The target is dUTP diphosphatase from Corynebacterium.

Target sequence: MQANLPTNYAHARRQGDAGLDLRAAGDTPHHIPAGAIRIIPTEITGEMLNLDPQHVALVCPRSGLAARGITVANSPGIIDAGYTGIIQVIIKNQGYSSFRVTPGDRIAQLLIMPHLGAQYFGDGTGERGTQSLGSSGLE

Starting antibody Fv, numbered sequentially along each chain: VH: EVKLQESGGGLVQPGGSLKLSCATSGFTFSESYMYWVRQTPEKRLEWVAYILLDGGIAYYPDTVKGRFTISRDNAKNTLYLQMSRLKSEDTAMYYCARRPLGSYMDYWGQGTTVTVSS VL: DIVLTQSPSSLSASLGDTITITCHASQNIDDYLSWYQQKPGNIPKLLIYKASNLQTGVPSRFSGSGSGTGFTLTISSLQPEDIATYYCQQSYEYPLTFGGGTKLEIK

A model of the two together, with the target as the first chain:
Amino acid sequence: MQANLPTNYAHARRQGDAGLDLRAAGDTPHHIPAGAIRIIPTEITGEMLNLDPQHVALVCPRSGLAARGITVANSPGIIDAGYTGIIQVIIKNQGYSSFRVTPGDRIAQLLIMPHLGAQYFGDGTGERGTQSLGSSGLE
Amino acid sequence: EVKLQESGGGLVQPGGSLKLSCATSGFTFSESYMYWVRQTPEKRLEWVAYILLDGGIAYYPDTVKGRFTISRDNAKNTLYLQMSRLKSEDTAMYYCARRPLGSYMDYWGQGTTVTVSS
Amino acid sequence: DIVLTQSPSSLSASLGDTITITCHASQNIDDYLSWYQQKPGNIPKLLIYKASNLQTGVPSRFSGSGSGTGFTLTISSLQPEDIATYYCQQSYEYPLTFGGGTKLEIK
Repeated sequence: MQANLPTNYAHARRQGDAGLDLRAAGDTPHHIPAGAIRIIPTEITGEMLNLDPQHVALVCPRSGLAARGITVANSPGIIDAGYTGIIQVIIKNQGYSSFRVTPGDRIAQLLIMPHLGAQYFGDGTGERGTQSLGSSGLE
Repeated sequence: EVKLQESGGGLVQPGGSLKLSCATSGFTFSESYMYWVRQTPEKRLEWVAYILLDGGIAYYPDTVKGRFTISRDNAKNTLYLQMSRLKSEDTAMYYCARRPLGSYMDYWGQGTTVTVSS
Repeated sequence: DIVLTQSPSSLSASLGDTITITCHASQNIDDYLSWYQQKPGNIPKLLIYKASNLQTGVPSRFSGSGSGTGFTLTISSLQPEDIATYYCQQSYEYPLTFGGGTKLEIK
């Protein structure tokens, strides 16, 4: 099985890399003040990933950004099979100065992993669809 | 060849509704940001809506927010603009426009005219 | 919203002239400014993106400069086909906005 990535994504990866860089979507920059959290849409969708139920995608920080205090607030962010919407990154600026995301910047990375969820917890029957960011609630 | 063809314009009364379509071909639609721009009779250009790749995230100026909805059908390579509660100031030529991922190039269609008059 | 003010609103010049058009932004927009050309009877076309980068196929007599709040489009060696209205457009933040346009005529 294979993801259906945007045209230039495959050739941008180096041989042996485990992760896929996630790039900020849209035409406008994002300014993230010190201490702030911002939700940044990316150029990758769950539909493009085409995950099977035995795999999960993890949204992880990039080391260069993490060294500058820029991290993924919910790392690793969980992208379940069946999610088809835009993958969004919850960026936290833990630094002391403003951070700027320019369109196309690599703001996180995506790792695909096998998982044992159904084996240990049983199969789910609900649909995920395009819901994201707190769709499961606190109940 | 990149083609964008708008349709669905026409004459409508104030308060009315209209749905514009933009049929596209010659490029990977699902890898393009799409938007609508209008040109008023006074030749002013106004951006009216912008949509990301899957249609789940869209942006609007306050002048149309709540009245206009941009959407896309990637399976049909088609962009839409649903307009409601139309006002005389919405009278314009409406262009469908495309911006590919990783590019600042944009491509505009030929436009469709919307006239709102009582 | 970011307001873009173009100057002049219209301009008349001779073939071979060098002309400039300015665009002033109501706040800092870094270099997130584009220039469009709309020839009579035609749709607008992108000339310059990110303040100074020429779009593919645009003649080198067009150039753009500026950052922050002040931007300039320069056309050297003016040609008959340069008769058009020129618009600036910012992409620093939503809503995206256009300048009011500058109509260029050849006298």

All structures and effects here are computed predictions, and none has been confirmed by experiment.

What do heavy L101D, light D30P and light L96N do to the starting design? Heavy L101 rests against target P6 and E43, light D30 forms a salt bridge with target R100, and light L96 grazes target T28.

Predicted binding is greatly reduced, and the variant has no reliable placement on the target. Proline cannot keep the salt bridge, and aspartate would put a negative charge beside target E43. Either could contribute, and the starting design remains the baseline.

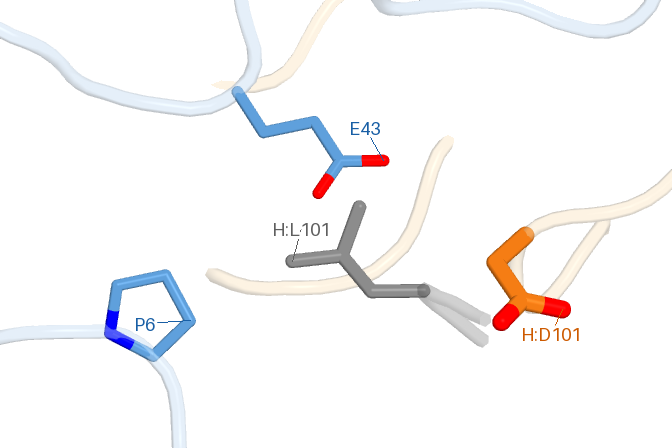
Heavy L101D is laid onto the earlier pose near target P6 and E43, with the old side chain gray, the new one orange and target residues blue. Dashes in these pictures mark polar contacts in a single prediction; only those that persist from model to model count as bonds in the text.

How does the baseline respond to heavy E31R, Y33A and D54G? Heavy E31 hydrogen-bonds to target T7, while heavy Y33 and D54 bond to the backbone of target G26 and I86, respectively.

This variant is expected to be a far weaker binder and is dropped. Its position on the target is uncertain, probably because three hydrogen-bonding side chains are replaced at once, two by much smaller residues.

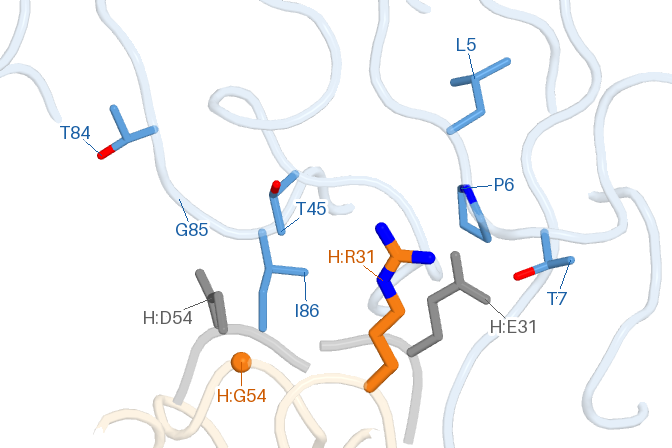
Heavy E31R and D54G are shown with target P6, T7, T45 and I86.

What about heavy L52F and L53F with light Y32F? Heavy L52 lies against target P41 and I86, and heavy L53 only skims target E43, M48 and I86. Light Y32 contacts target P29 and P103 and hydrogen-bonds to target R100.

Predicted affinity increases greatly, and all three mutations enter the baseline. Heavy F52 extends to target A25 and G26, and heavy F53 settles against target E43 and M48. Light F32 gives up the hydrogen bond but adds target T102, while heavy Y35 gains a bond to target D27. The larger rings plausibly cover more surface, though the credit cannot be divided.

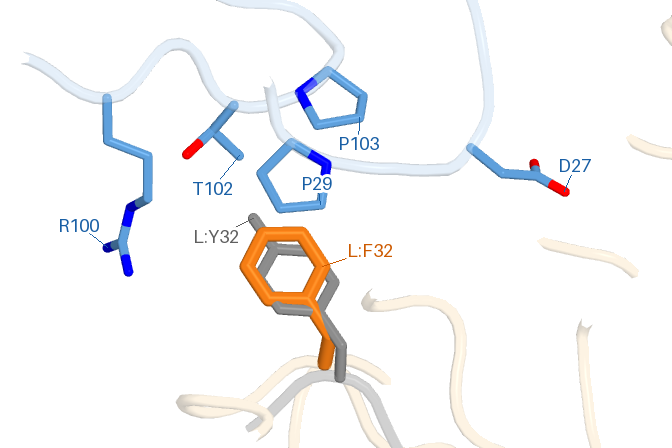
Light Y32F is shown with target P29, R100, T102 and P103.

What happens with heavy F52S and light F32Y? Heavy F52 spans target A25, G26, P41 and I86, and light F32 covers target P29, T102 and P103.

The pair is predicted to destabilize the complex severely, leaving no dependable binding geometry, and is rejected. Since the starting design accommodates light Y32, the likelier cause is the small, polar serine leaving a hydrophobic patch uncovered.

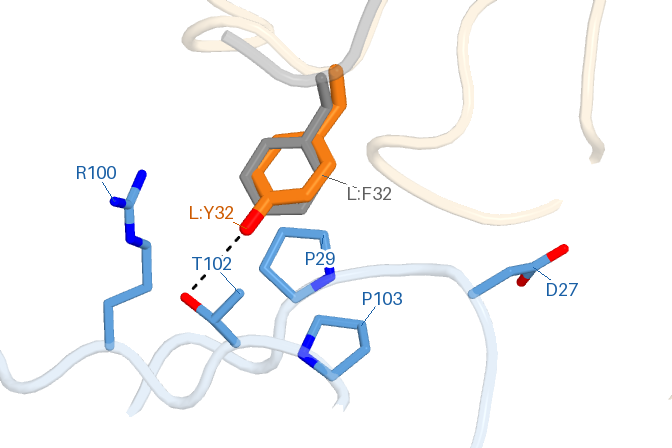
Light F32Y is shown near target P29, R100 and P103.

And heavy F53I with light Y92N? Heavy F53 sits against target E43 and M48, and light Y92 against target P29.

Predicted affinity decreases sharply, so the baseline stands. Both replacements make only glancing contact. Losing close contact at two separate sites probably explains the drop, although neither is tested alone.

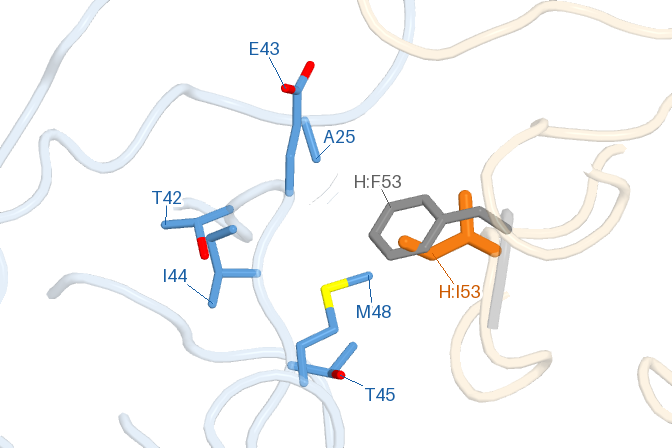
Heavy F53I is shown with target E43, T45 and M48.

What comes of heavy G102W and light S91T? Heavy G102 hardly reaches target E43, and light S91 lies loosely beside target D27, T28 and P29.

Predicted binding is improved, and the variant becomes the baseline. Heavy W102 contacts target N8, Y9, A12 and R23, and its backbone hydrogen-bonds to target N8 and E43. Heavy E31 loses its bonds to target T7. Light T91 remains peripheral, so the gain probably comes from tryptophan covering surface that glycine leaves bare.

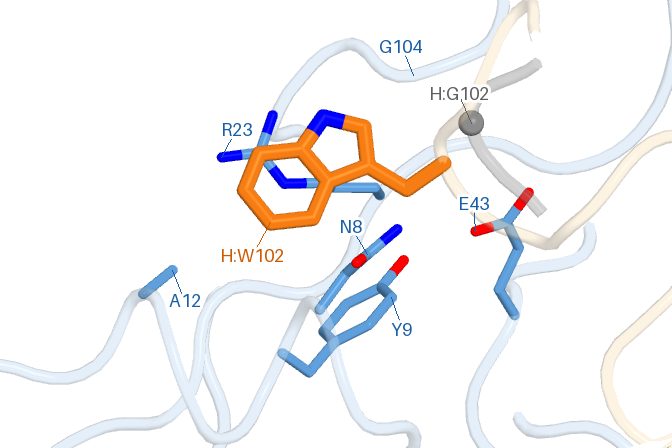
Heavy G102W is shown with target N8, Y9, A12, R23 and E43.

How do heavy Y50F, light Y94D and light L96K fare? Heavy Y50 touches target D27, light Y94 touches target D27 and T28, and light L96 just brushes those two.

The variant is expected to be a stronger binder, and all three mutations are carried forward. Light K96 forms a salt bridge with target D27, heavy F50 contacts target G26 and D27, and heavy E31 regains its bonds to target T7. The new charge pair is a plausible source of the gain. Light D94 puts a like charge near target D27, so it may be tolerated rather than helpful.

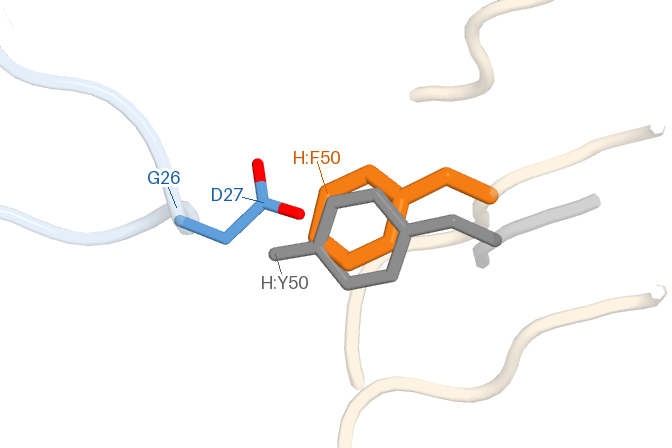
Heavy Y50F is shown with target G26 and D27.

What is the effect of heavy E31N, F50Y and L101I? Heavy E31 touches target P6 and bonds to both the side chain and backbone of target T7. Heavy F50 meets target G26 and D27, and heavy L101 meets target P6 and E43.

Predicted affinity decreases, and the variant is set aside. Heavy I101 keeps the same partners and heavy Y50 adds a bond to the backbone of target D27, but heavy N31 retains only target P6. The shorter side chain's loss of target T7 is the most apparent explanation.

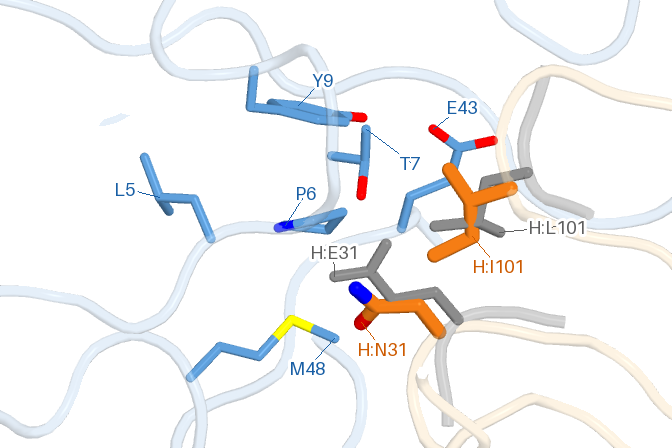
Heavy E31N and L101I are shown with target P6, T7 and E43.

What follows from heavy Y33M, F52N and F53L? Heavy Y33 and F52 both cover target A25 and G26, with F52 also reaching target P41 and I86. Heavy F53 contacts target E43, T45, M48 and I86.

These mutations are predicted to destabilize the complex greatly and are not kept. No convincing arrangement emerges. Removing three neighboring rings, along with the tyrosine's bond to target G26, likely dismantles a central contact surface.

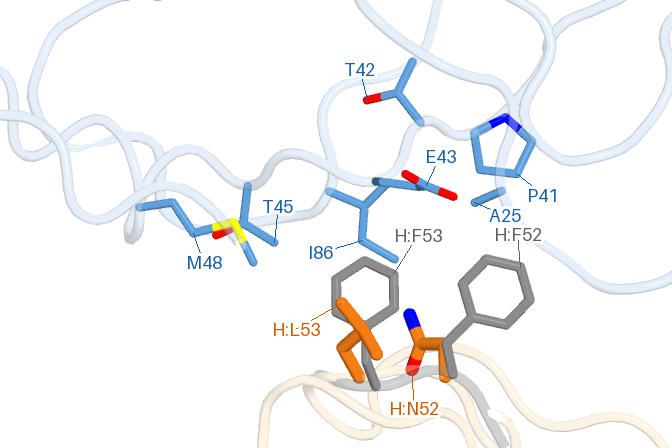
Heavy F53L and F52N are laid onto the earlier pose near target A25, P41, M48 and I86.

Where do heavy F52I, heavy L101Y and light Y92N lead? Heavy F52 bridges target A25, G26, P41 and I86, and heavy L101 touches target P6 and E43. Light Y92 lies against target P29 and hydrogen-bonds to target H31.

A much weaker binder is expected, and the baseline holds. Heavy Y101 adds target Y9, but heavy I52 keeps only target I86, and light N92 loses the hydrogen bond and close contact. Both replacements may be too short to reach their former partners.

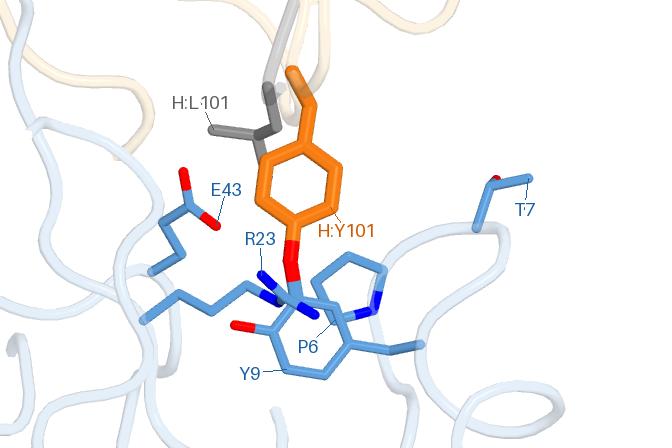
Heavy L101Y is shown with target P6, Y9 and E43.

What changes with heavy F53L and D54E? Heavy F53 touches target E43, T45, M48 and I86, and heavy D54 touches target T45 and I86.

Predicted binding is essentially unchanged, so neither is adopted. Heavy L53 keeps only target E43, while the longer heavy E54 contacts target T45 and M48. Glutamate may make up for some of what the ring provided.

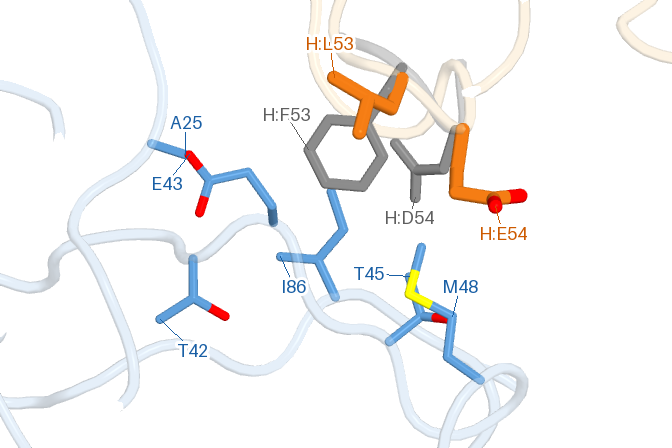
Heavy F53L and D54E are shown with target E43, T45, M48 and I86.

How about heavy Y35R with light D30E and T91R? Heavy Y35 hydrogen-bonds to target D27, light T91 now bonds to that residue's backbone, and light D30 pairs with target R100.

Predicted affinity stays about the same, as does the baseline. Light E30 preserves the salt bridge, but neither arginine engages target D27 firmly. New bonds from heavy Y33 to target E43 and heavy R99 to target G26 may offset the losses.

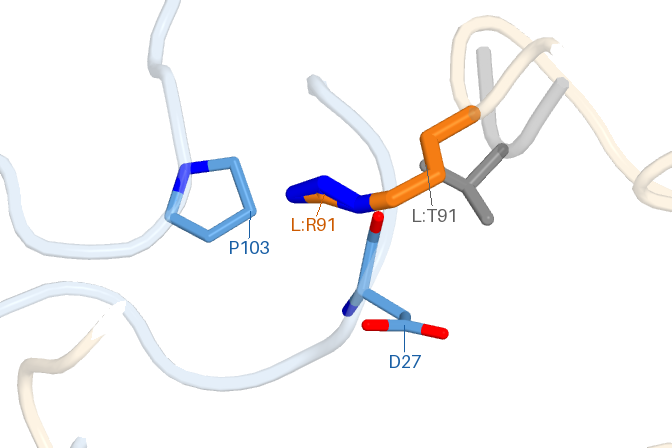
Light T91R is shown with target D27 and P103.

What results from heavy F50Y with light Y92E and E93S? Heavy F50 contacts target G26 and D27, light Y92 engages target P29 and H31, and light E93 grazes target T28.

The complex is predicted to be about as stable as before, and the mutations are not retained. Heavy Y50 bonds to the backbone of target D27, and light S93 stays marginal. Light E92 keeps target P29 and the bond to H31, adding a salt bridge with target R100. Reach and hydrogen bonding may therefore matter more here than a ring.

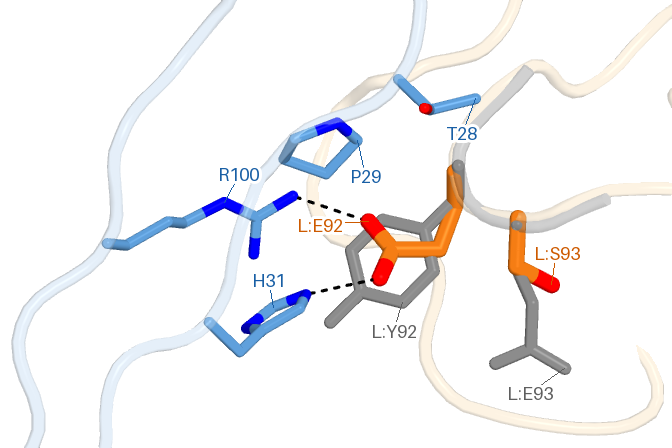
Light Y92E and E93S are shown with target T28, P29, H31 and R100.

What do heavy F53Y and G56T bring? Heavy F53 lies across target E43, T45, M48 and I86, while heavy G56 has no lasting contact.

There is little change in predicted binding, and the baseline is kept. Heavy Y53 preserves the ring's contacts and bonds to the backbone of target T42 and I44, while heavy T56 skims target I86. The extra bonds may only repay the cost of displacing water.

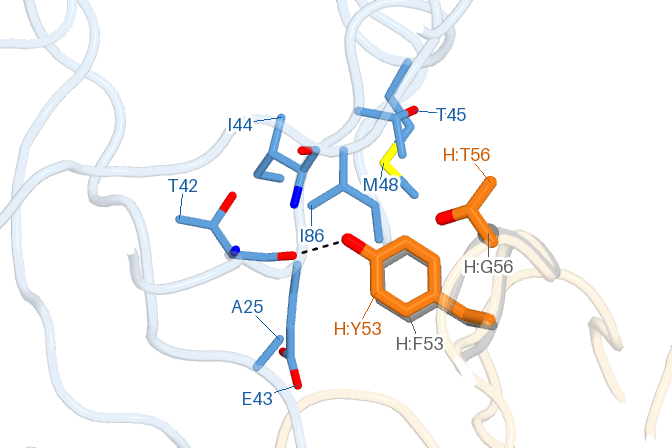
Heavy F53Y and G56T are shown with target T42, I44, M48 and I86.

How does the complex take heavy E31Y, R99K and L101P? Heavy E31 bonds to target T7, heavy R99 touches target D27, and heavy L101 contacts target P6 and E43.

Predicted binding is reduced, and the variant is discarded. Heavy Y31 trades target T7 for N4, L5 and M48. Heavy K99 keeps target D27 and bonds to the backbone of target G26, while heavy P101 loses target E43 but bonds to target N8. The new contacts apparently fail to replace the old ones.

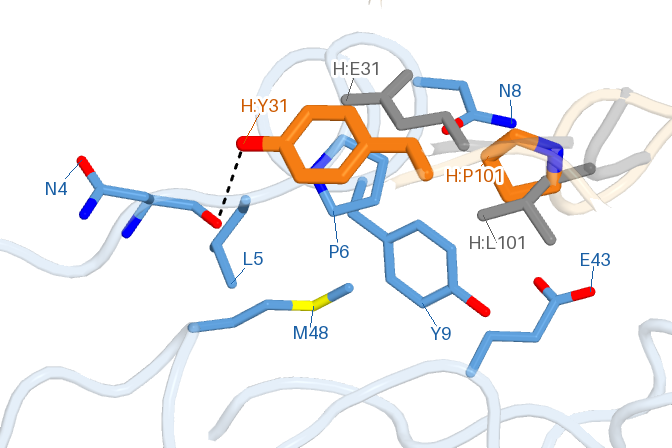
Heavy E31Y and L101P are shown with target N4, P6, N8, E43 and M48.

Which design comes out best overall? It carries heavy Y50F, L52F, L53F and G102W with light Y32F, S91T, Y94D and L96K, and is expected to be a far stronger binder than the start.

Its sequence: VH: EVKLQESGGGLVQPGGSLKLSCATSGFTFSESYMYWVRQTPEKRLEWVAFIFFDGGIAYYPDTVKGRFTISRDNAKNTLYLQMSRLKSEDTAMYYCARRPLWSYMDYWGQGTTVTVSS VL: DIVLTQSPSSLSASLGDTITITCHASQNIDDFLSWYQQKPGNIPKLLIYKASNLQTGVPSRFSGSGSGTGFTLTISSLQPEDIATYYCQQTYEDPKTFGGGTKLEIK

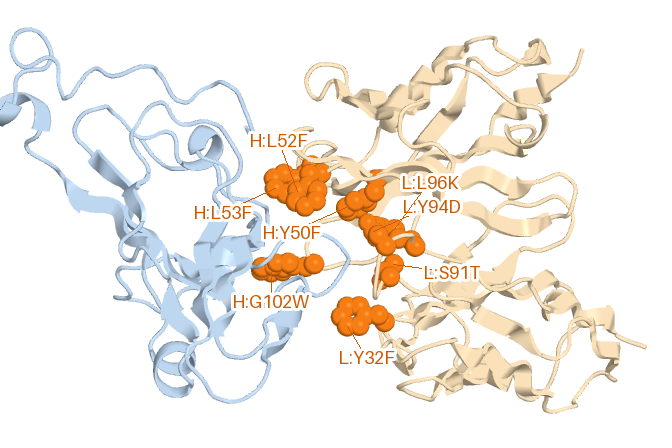
The whole final complex is shown with the target pale blue, the binder pale orange and the changed side chains as orange spheres.

So what does this target want from a binder? The predictions favor broad aromatic coverage: heavy Y33 and F52 over target A25 and G26, with F52 extending to target P41 and I86; heavy W102 against target N8, Y9 and R23; and light F32 on target P29 and P103. Heavy 53 suits phenylalanine or tyrosine near target M48, and accepts leucine alongside heavy E54.

They also favor well-placed polar partners: light K96 for target D27, an acid at light 30 for target R100, heavy E31 for target T7, and tyrosine or glutamate at light 92 for target H31. Variants that shrink heavy 33 or 52, replace heavy E31 or put asparagine at light 92 all have lower predicted affinity, so these changes are best avoided, although each is seen only in combination with others.